Designing a nanobody against a mycobacterial ESX-1 secretion-associated protein

The target is an ESX-1 secretion-associated protein from Mycobacteriaceae, or possibly one domain of it.

Target sequence: MAVDSGAMLSGMAAAYVAGSAAVQAILDRNGALANKIGGAVRDVESLRCSVASPDEDVIATVDGLQRVAALYLEPGVMSRCGADRLAELVTETVLAAGEVAAERVRGIRAGYFLPESAPVQSE

Starting nanobody, numbered sequentially along the chain: ELQLVESGGGLVQAGGSLTVSCAASGFRFSYRSMGWSRQAPGKERELVAMISTRGDTNYADTVEGRFTISRDNAKNTLYLQMNSLKPEDTAMYYCVAGRVNELVTDLDDIDYWGQGTQVTVSG

Modelled complex:
């Protein structure tokens, strides 16, 4: 191996190490953030929140994006309720499940992104 | 934003009656158990009365038979009728809300607290 090649590699290694230290700090910070974002996304997407209507004849399940994942109607509720009343009951129950999901998502965000010294909320 | 705003407190003579009320907003009132807690000067908070989403009520032994909790889901309003008041009923009275679909049986079940209204019973 030529001496000129060795000297050039040594010079590139020195410049790479100096630039590598600065680049590595950025990469480490970006990697830590990406891990937090990935964790939060997984927890939100896997979240399921179920809420029953006050008489427990409708149960709505939503995910962390408040999309309806499941709907249970007790046998007989469709016979007891007119269509308008049933639609209102389902809508209100889905919205109540959304309130729960929003609270849970706020807790997930806080757990991943608040400073170390801040209170941790795990709801 | 979620709010619980109490009103109706004041000064009343022993043996008298008083009604306090709580206006709720920012959440699905009919989907949460509600209650009243109180804190006398120098004492710990205690749960005084609760009412479930279905209207079932429970009271602390110290107030049973004298206090009546009720709710009006159409007006998003909670009430506490206090009769036969005693000087030991003097306290700050707080409107409280439980988590969606959960009963309030002790202070650990409370999700939200109002700012309170002062009730003073002179004897």
């Amino acid at each position: 191996m030529a001496v000129d090649s060795g000297a050039m590699l040594s010079g590139m290694a020195a410049a790479y190490v100096a630039g590598s230290a600065a680049v590595q700090a950025i990469l480490d910070r970006n990697g830590a953030l990406a891990n937090k974002i990935g964790g939060a996304v997984r927890d939100v997407e896997s979240l399921r929140c179920s809420v029953a209507s006050p008489d427990e004849d409708v149960i709505a399940t939503v995910d962390g994006l408040q999309r309806v994942a499941a709907l249970y109607l007790e046998p007989g509720v469709m016979s007891r309720c007119g269509a308008d009343r049933l639609a209102e009951l389902v809508t209100e129950t889905v919205l109540a499940a959304g309130e729960v999901a929003a609270e849970r998502v706020r807790g997930i965000r806080a757990g991943y992104f608040l400073p170390e010294s801040a209170p941790v909320q795990s709801e | 934003e979620l709010q619980l705003v109490e009103s109706g407190g004041g000064l009343v003579q022993a043996g008298g009656s008083l009604t306090v009320s709580c206006a709720a907003s920012g959440f699905r009132f009919s989907y949460r158990s509600m209650g009243w807690s109180r804190q006398a000067p120098g004492k710990e908070r205690e749960l005084v009365a609760m009412i479930s989403t279905r209207g079932d009520t429970n009271y602390a032994d110290t107030v049973e038979g004298r206090f009546t909790i009720s709710r009006d889901n159409a007006k998003n309003t909670l009430y506490l009728q206090m009769n036969s008041l005693k000087p030991e009923d003097t306290a700050m009275y707080y409107c409280v809300a439980g988590r969606v679909n959960e009963l309030v049986t002790d202070l650990d079940d409370i999700d939200y607290w109002g700012q309170g209204t002062q009730v003073t019973v002179s004897g």

Every structure and outcome here comes from computational prediction, with no laboratory measurement behind it.

Problem. In the binder's CDR1, F27 grazes target E99, while Y31 rests against target V51, S53, P54, E92, T93 and A96 and hydrogen-bonds to T93. What do F27H and Y31W do together?

Solution. The variant is expected to be a weaker binder than the starting design, which remains the template. No reliable bound structure emerges. Tryptophan may be too bulky for the site, but either edit could be responsible.

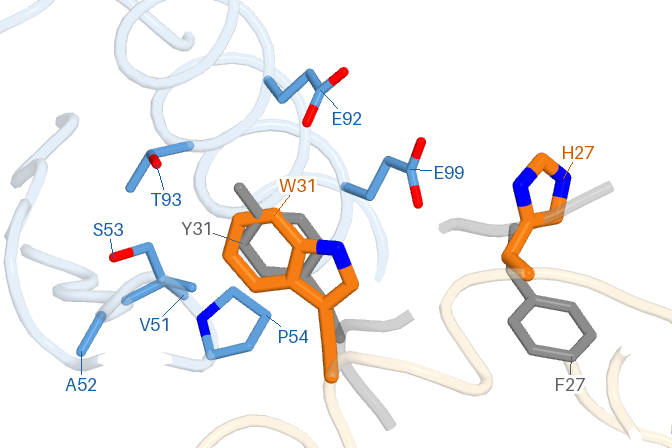
Y31W and F27H near target V51, P54, T93 and E99, with old side chains gray, new ones orange and target residues blue. Each close-up shows one of several predicted models, with close polar atoms joined by dashes; a bond that most other predictions lack is treated as absent in the text.

Problem. Binder R54, in CDR2, only brushes target P54. How does R54Q fare?

Solution. We expect a weaker binder, and its placement is uncertain. So light a contact does not explain the loss, though the positive charge may help near this acidic target.

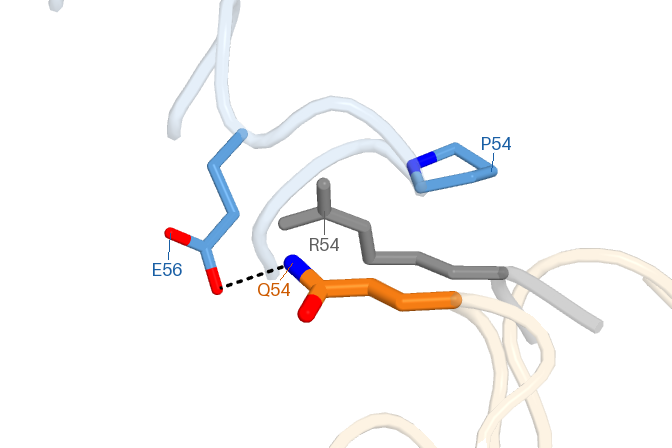
R54Q beside target P54 and E56.

Problem. Binder Y31 spans the target's V51 to P54 stretch and the helix carrying T93. What happens with Y31S?

Solution. This variant is expected to be a weaker binder, with no dependable docking position. Serine keeps a hydroxyl but probably cannot reach as far or fill the space of the ring.

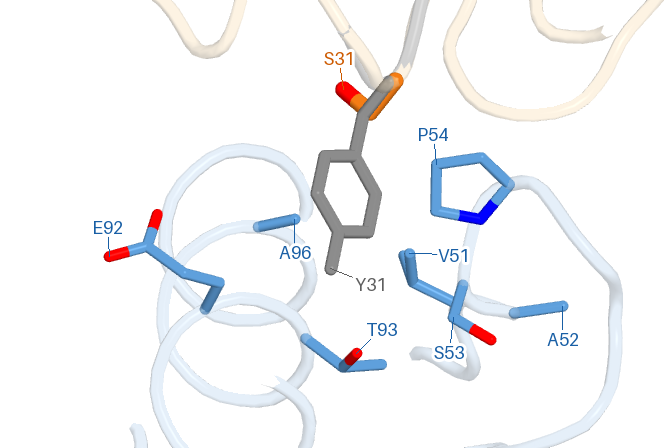
Y31S overlaid on the template among target V51, P54, T93 and A96.

Problem. Binder R28, in CDR1, forms salt bridges with target E92 and E99 and lies against L95 and A96. What if R28I accompanies Y31W, which replaces the tyrosine bonded to target T93?

Solution. A weaker binder is expected, and the complex cannot be modelled with confidence. Isoleucine cannot form salt bridges and tryptophan lacks the hydroxyl, but their effects cannot be separated here.

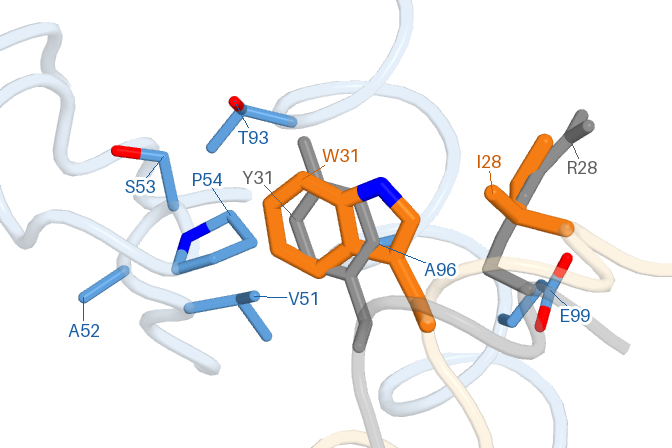
Y31W and R28I near target V51, T93, A96 and E99.

Problem. In CDR3, binder N101 hydrogen-bonds to the backbone of target A52. What follows from N101F?

Solution. The expectation is a weaker binder, without a settled position on the target. Phenylalanine's side chain cannot make that bond, which suggests that this strand prefers a small polar neighbour.

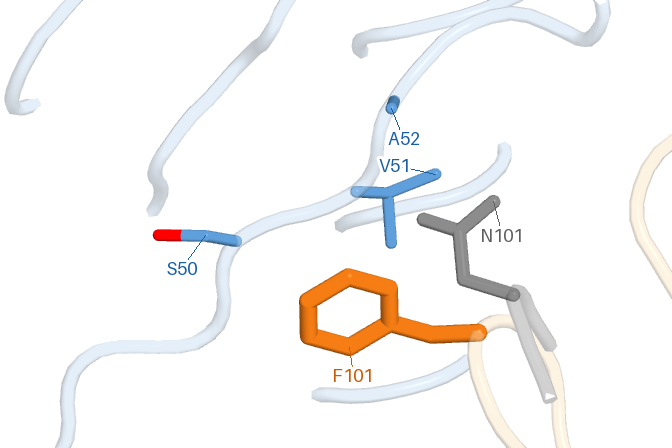
N101F beside target S50, V51 and A52.

Problem. Binder F27 skims target E99, and binder Y112, in CDR3, hydrogen-bonds to target E103. Where do F27Y and Y112N take us?

Solution. Predicted binding is about the same, so the template stays. Neither new residue holds a steady contact. Binder T53 settles against target P54, while binder R32 loses its salt bridges to target E99 and E103, and binder R28 its backbone hydrogen bond with E99. Those bonds may be dispensable, or the new packing may compensate.

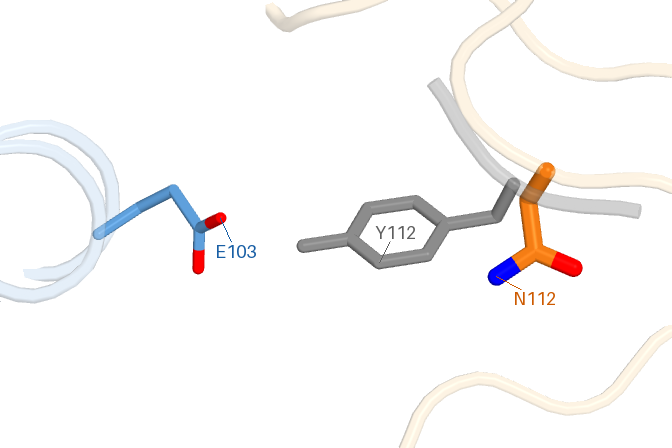
Y112N beside target E103.

Problem. Binder Y31 supplies both broad packing and hydrogen bonds to target T93. How does an amide serve there, in Y31N?

Solution. The variant is expected to be a weaker binder and has no trustworthy bound arrangement. As with serine, a short polar group seems a poor substitute for the ring.

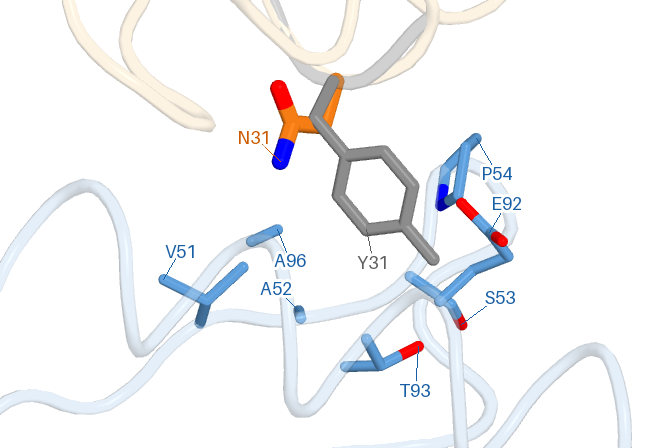
Y31N overlaid on the template among target V51, P54, E92 and T93.

Problem. Target P54 lies against binder Y31 and lightly meets binder T53, in CDR2. What is the effect of Y31T with T53S?

Solution. Together they are expected to give a weaker binder, whose contacts cannot be assigned. Loss of the tyrosine is the likelier cause given the earlier single edits, although T53S may contribute.

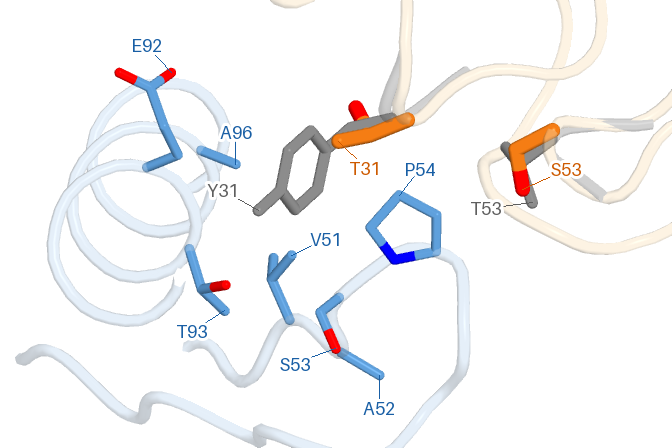
Y31T and T53S overlaid on the template near target V51, P54 and T93.

Problem. Binder R54 sits at the fringe of target P54. What does a hydrophobic chain do there, in R54M?

Solution. We expect a weaker binder, with no clear placement. Methionine and glutamine are both neutral and both fall short, which points toward a role for the charge.

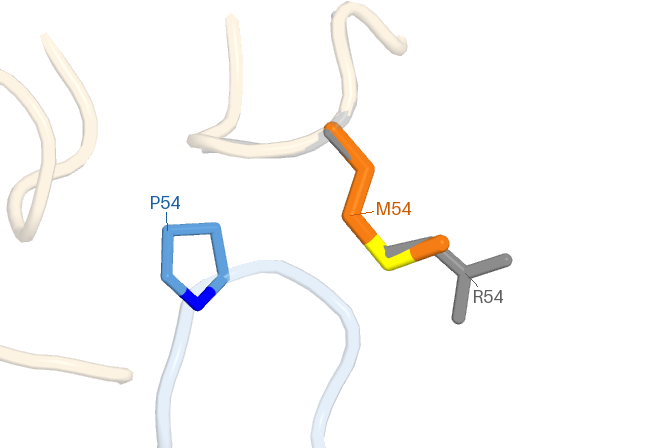
R54M overlaid on the template beside target P54.

Problem. Binder R99, in CDR3, has no consistent contact with the target. What comes of R99Y?

Solution. This variant is expected to be a stronger binder and becomes the template. Y99 lies against target V100 and R104, and the nanobody shifts. Binder Y31 adds contact with target A52, while binder R54 gains a salt bridge and N101 a hydrogen bond, both with target E56. Binder D111 moves away from the like-charged target E103. In exchange, binder R32 loses its bridge to target E99, and the V100 residues of the two chains part. The ring probably suits the valine and the hydrocarbon stem of R104 better than another positive charge does.

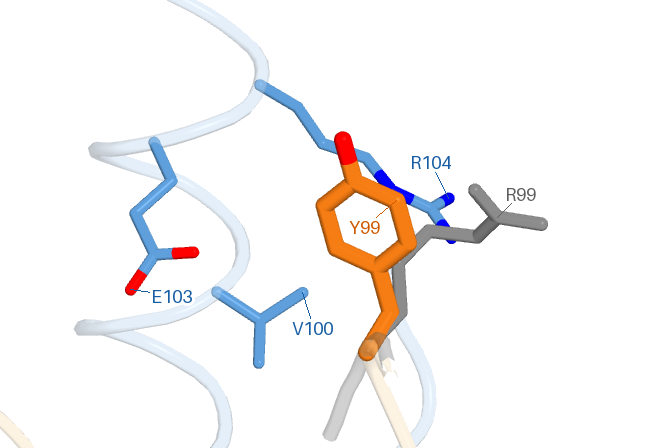
R99Y near target V100, E103 and R104, with the two binders overlaid.

Problem. Binder R54 now touches target E56 and forms a salt bridge with it. How does R54W compare?

Solution. A far weaker binder is expected, and no convincing complex appears. Tryptophan cannot pair with the glutamate's charge, and its bulk may crowd the target loop.

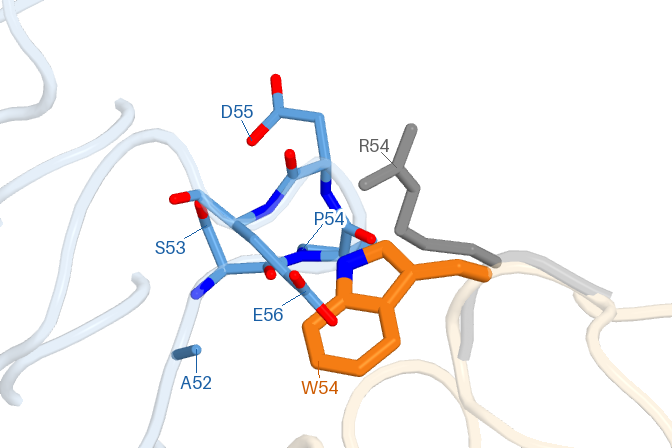
R54W overlaid on the template beside target A52 through E56.

Problem. Binder R28 still bridges target E92 and E99, while binder Y112 now leans on target E103 and hydrogen-bonds to R106. What do R28T and Y112N yield?

Solution. The pair is expected to make a stronger binder, and both edits enter the template. T28 keeps the backbone hydrogen bond with target E99 and adds another hydrogen bond to it. N112 bonds to target E103, and binder Y31 gains a bond to target E92. Short polar groups may fit this acidic helix well, but neither edit can be credited alone.

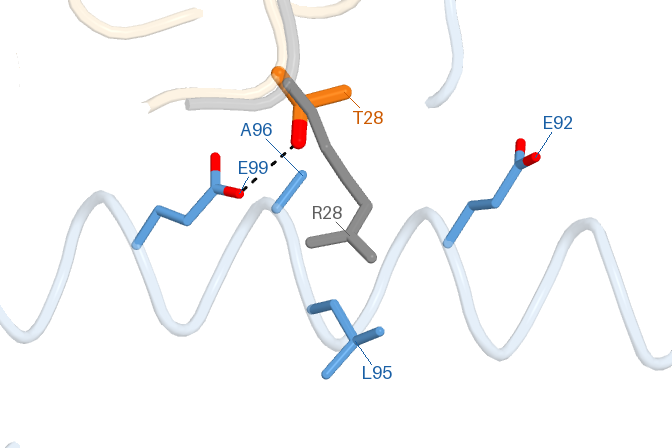
R28T near target E92, L95, A96 and E99.

Problem. Binder Y99 covers target V100 and R104, and binder N101 just reaches target A52. What about Y99M with N101S?

Solution. The variant is expected to be a comparable binder, and the template is unchanged. M99 lies against target V100, E103 and R104, S101 brushes target A52 and E56, and binder E102 approaches the like-charged E56. Methionine seems able to supply the packing, though gains and losses could be cancelling.

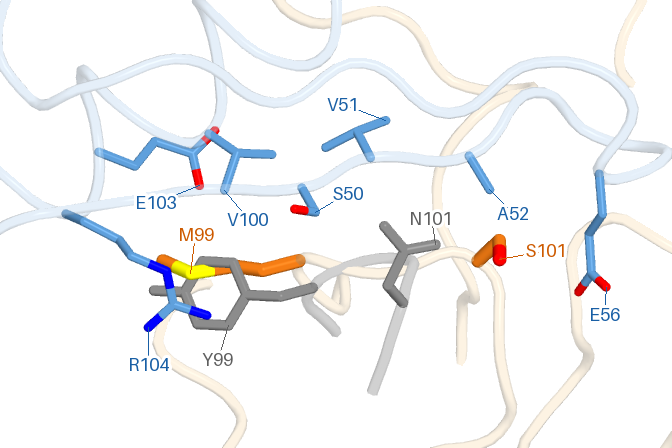
Y99M and N101S near target A52, E56, V100 and R104.

Problem. In the binder's CDR3, G98 makes no lasting target contact and V100 grazes target V51. What do G98A and V100T do?

Solution. We expect a stronger binder, so the template takes both edits. A98 has no steady contact either, and T100 only skims target S50. The contacts do not explain the gain. Alanine might stiffen the loop, or threonine might suit an exposed position.

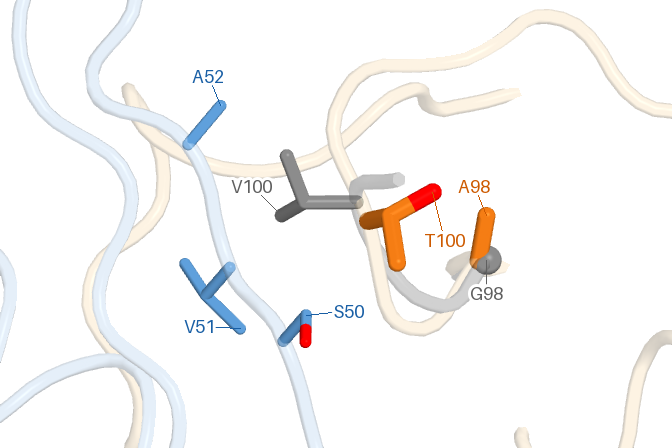
V100T and G98A near target S50, V51 and A52.

Problem. Binder Y31 now hydrogen-bonds to target E92 and T93 as well as packing broadly, and binder Y99 rests on target V100 and R104. How do Y31N and Y99F fare?

Solution. The result is expected to be a far weaker binder, with no reliable docking. Phenylalanine retains a ring and Y31N is already unfavourable alone, so suspicion falls mainly on position 31.

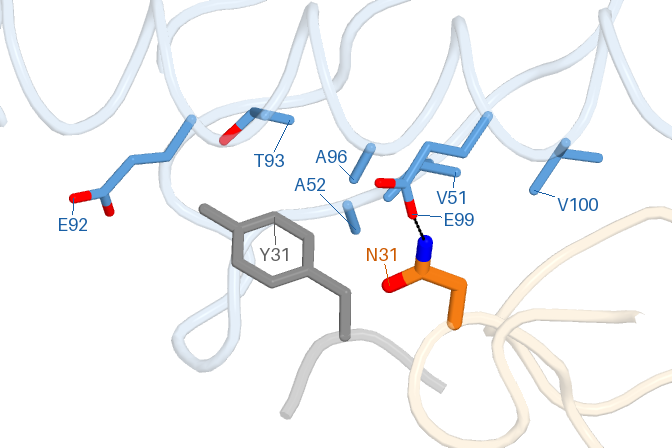
Y31N among target V51, A52, E92, T93 and A96.

Problem. Binder T53 sits against target P54 and hydrogen-bonds to its backbone, while binder Y99 meets target V100 and R104. What happens with T53H and Y99D?

Solution. A far weaker binder is expected, and its position is unresolved. Histidine may crowd the proline, while aspartate offers little packing surface and brings negative charge near target E103. Either could account for the loss.

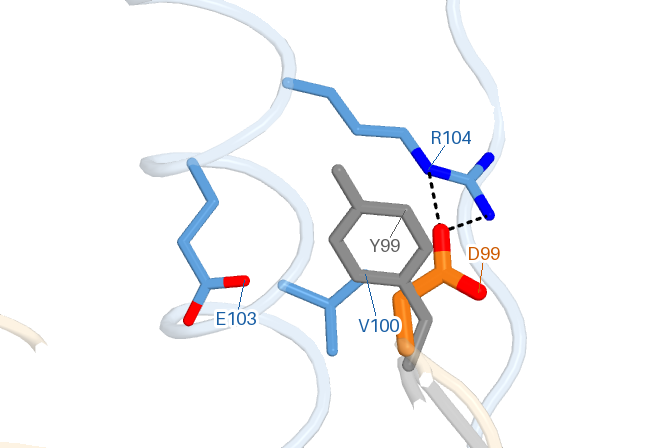
Y99D near target V100, E103 and R104.

The best design carries R28T, G98A, R99Y, V100T and Y112N. It is expected to be a far stronger binder than the start, although its predicted interface is only moderately confident.

Final sequence: ELQLVESGGGLVQAGGSLTVSCAASGFTFSYRSMGWSRQAPGKERELVAMISTRGDTNYADTVEGRFTISRDNAKNTLYLQMNSLKPEDTAMYYCVAAYTNELVTDLDDIDNWGQGTQVTVSG

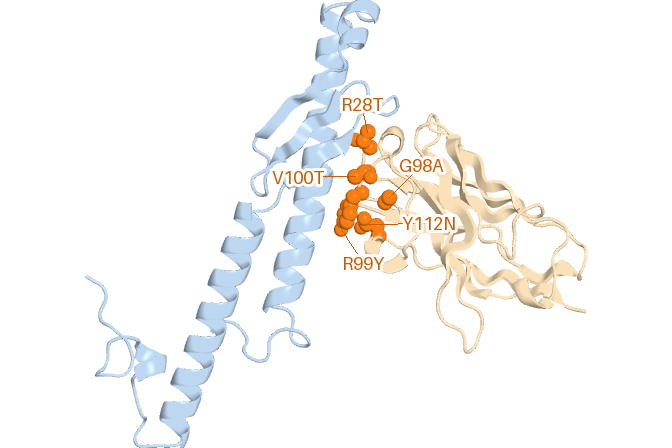
The whole final complex, with the target pale blue, the binder pale orange and side chains that differ from the start as orange spheres.

For this target, the predictions favor a tyrosine at binder position 31, spanning the target's V51 to P54 stretch and its helix at E92, T93 and A96. They also favor a large uncharged side chain at binder position 99, tyrosine or perhaps methionine, against target V100 and R104, and arginine at binder position 54 near target E56.

Around these, the favored binder residues are small and polar: T28 for target E99, T53 for target P54, N101 for target E56 and N112 for target E103, which also pairs with binder R32. Binder A98 and T100 are favored together, for unclear reasons. The predictions argue against shrinking binder Y31, neutralizing R54 or putting phenylalanine at 101. Tryptophan at 31, histidine at 53 and aspartate at 99 also look worth avoiding, though that evidence comes only from paired edits.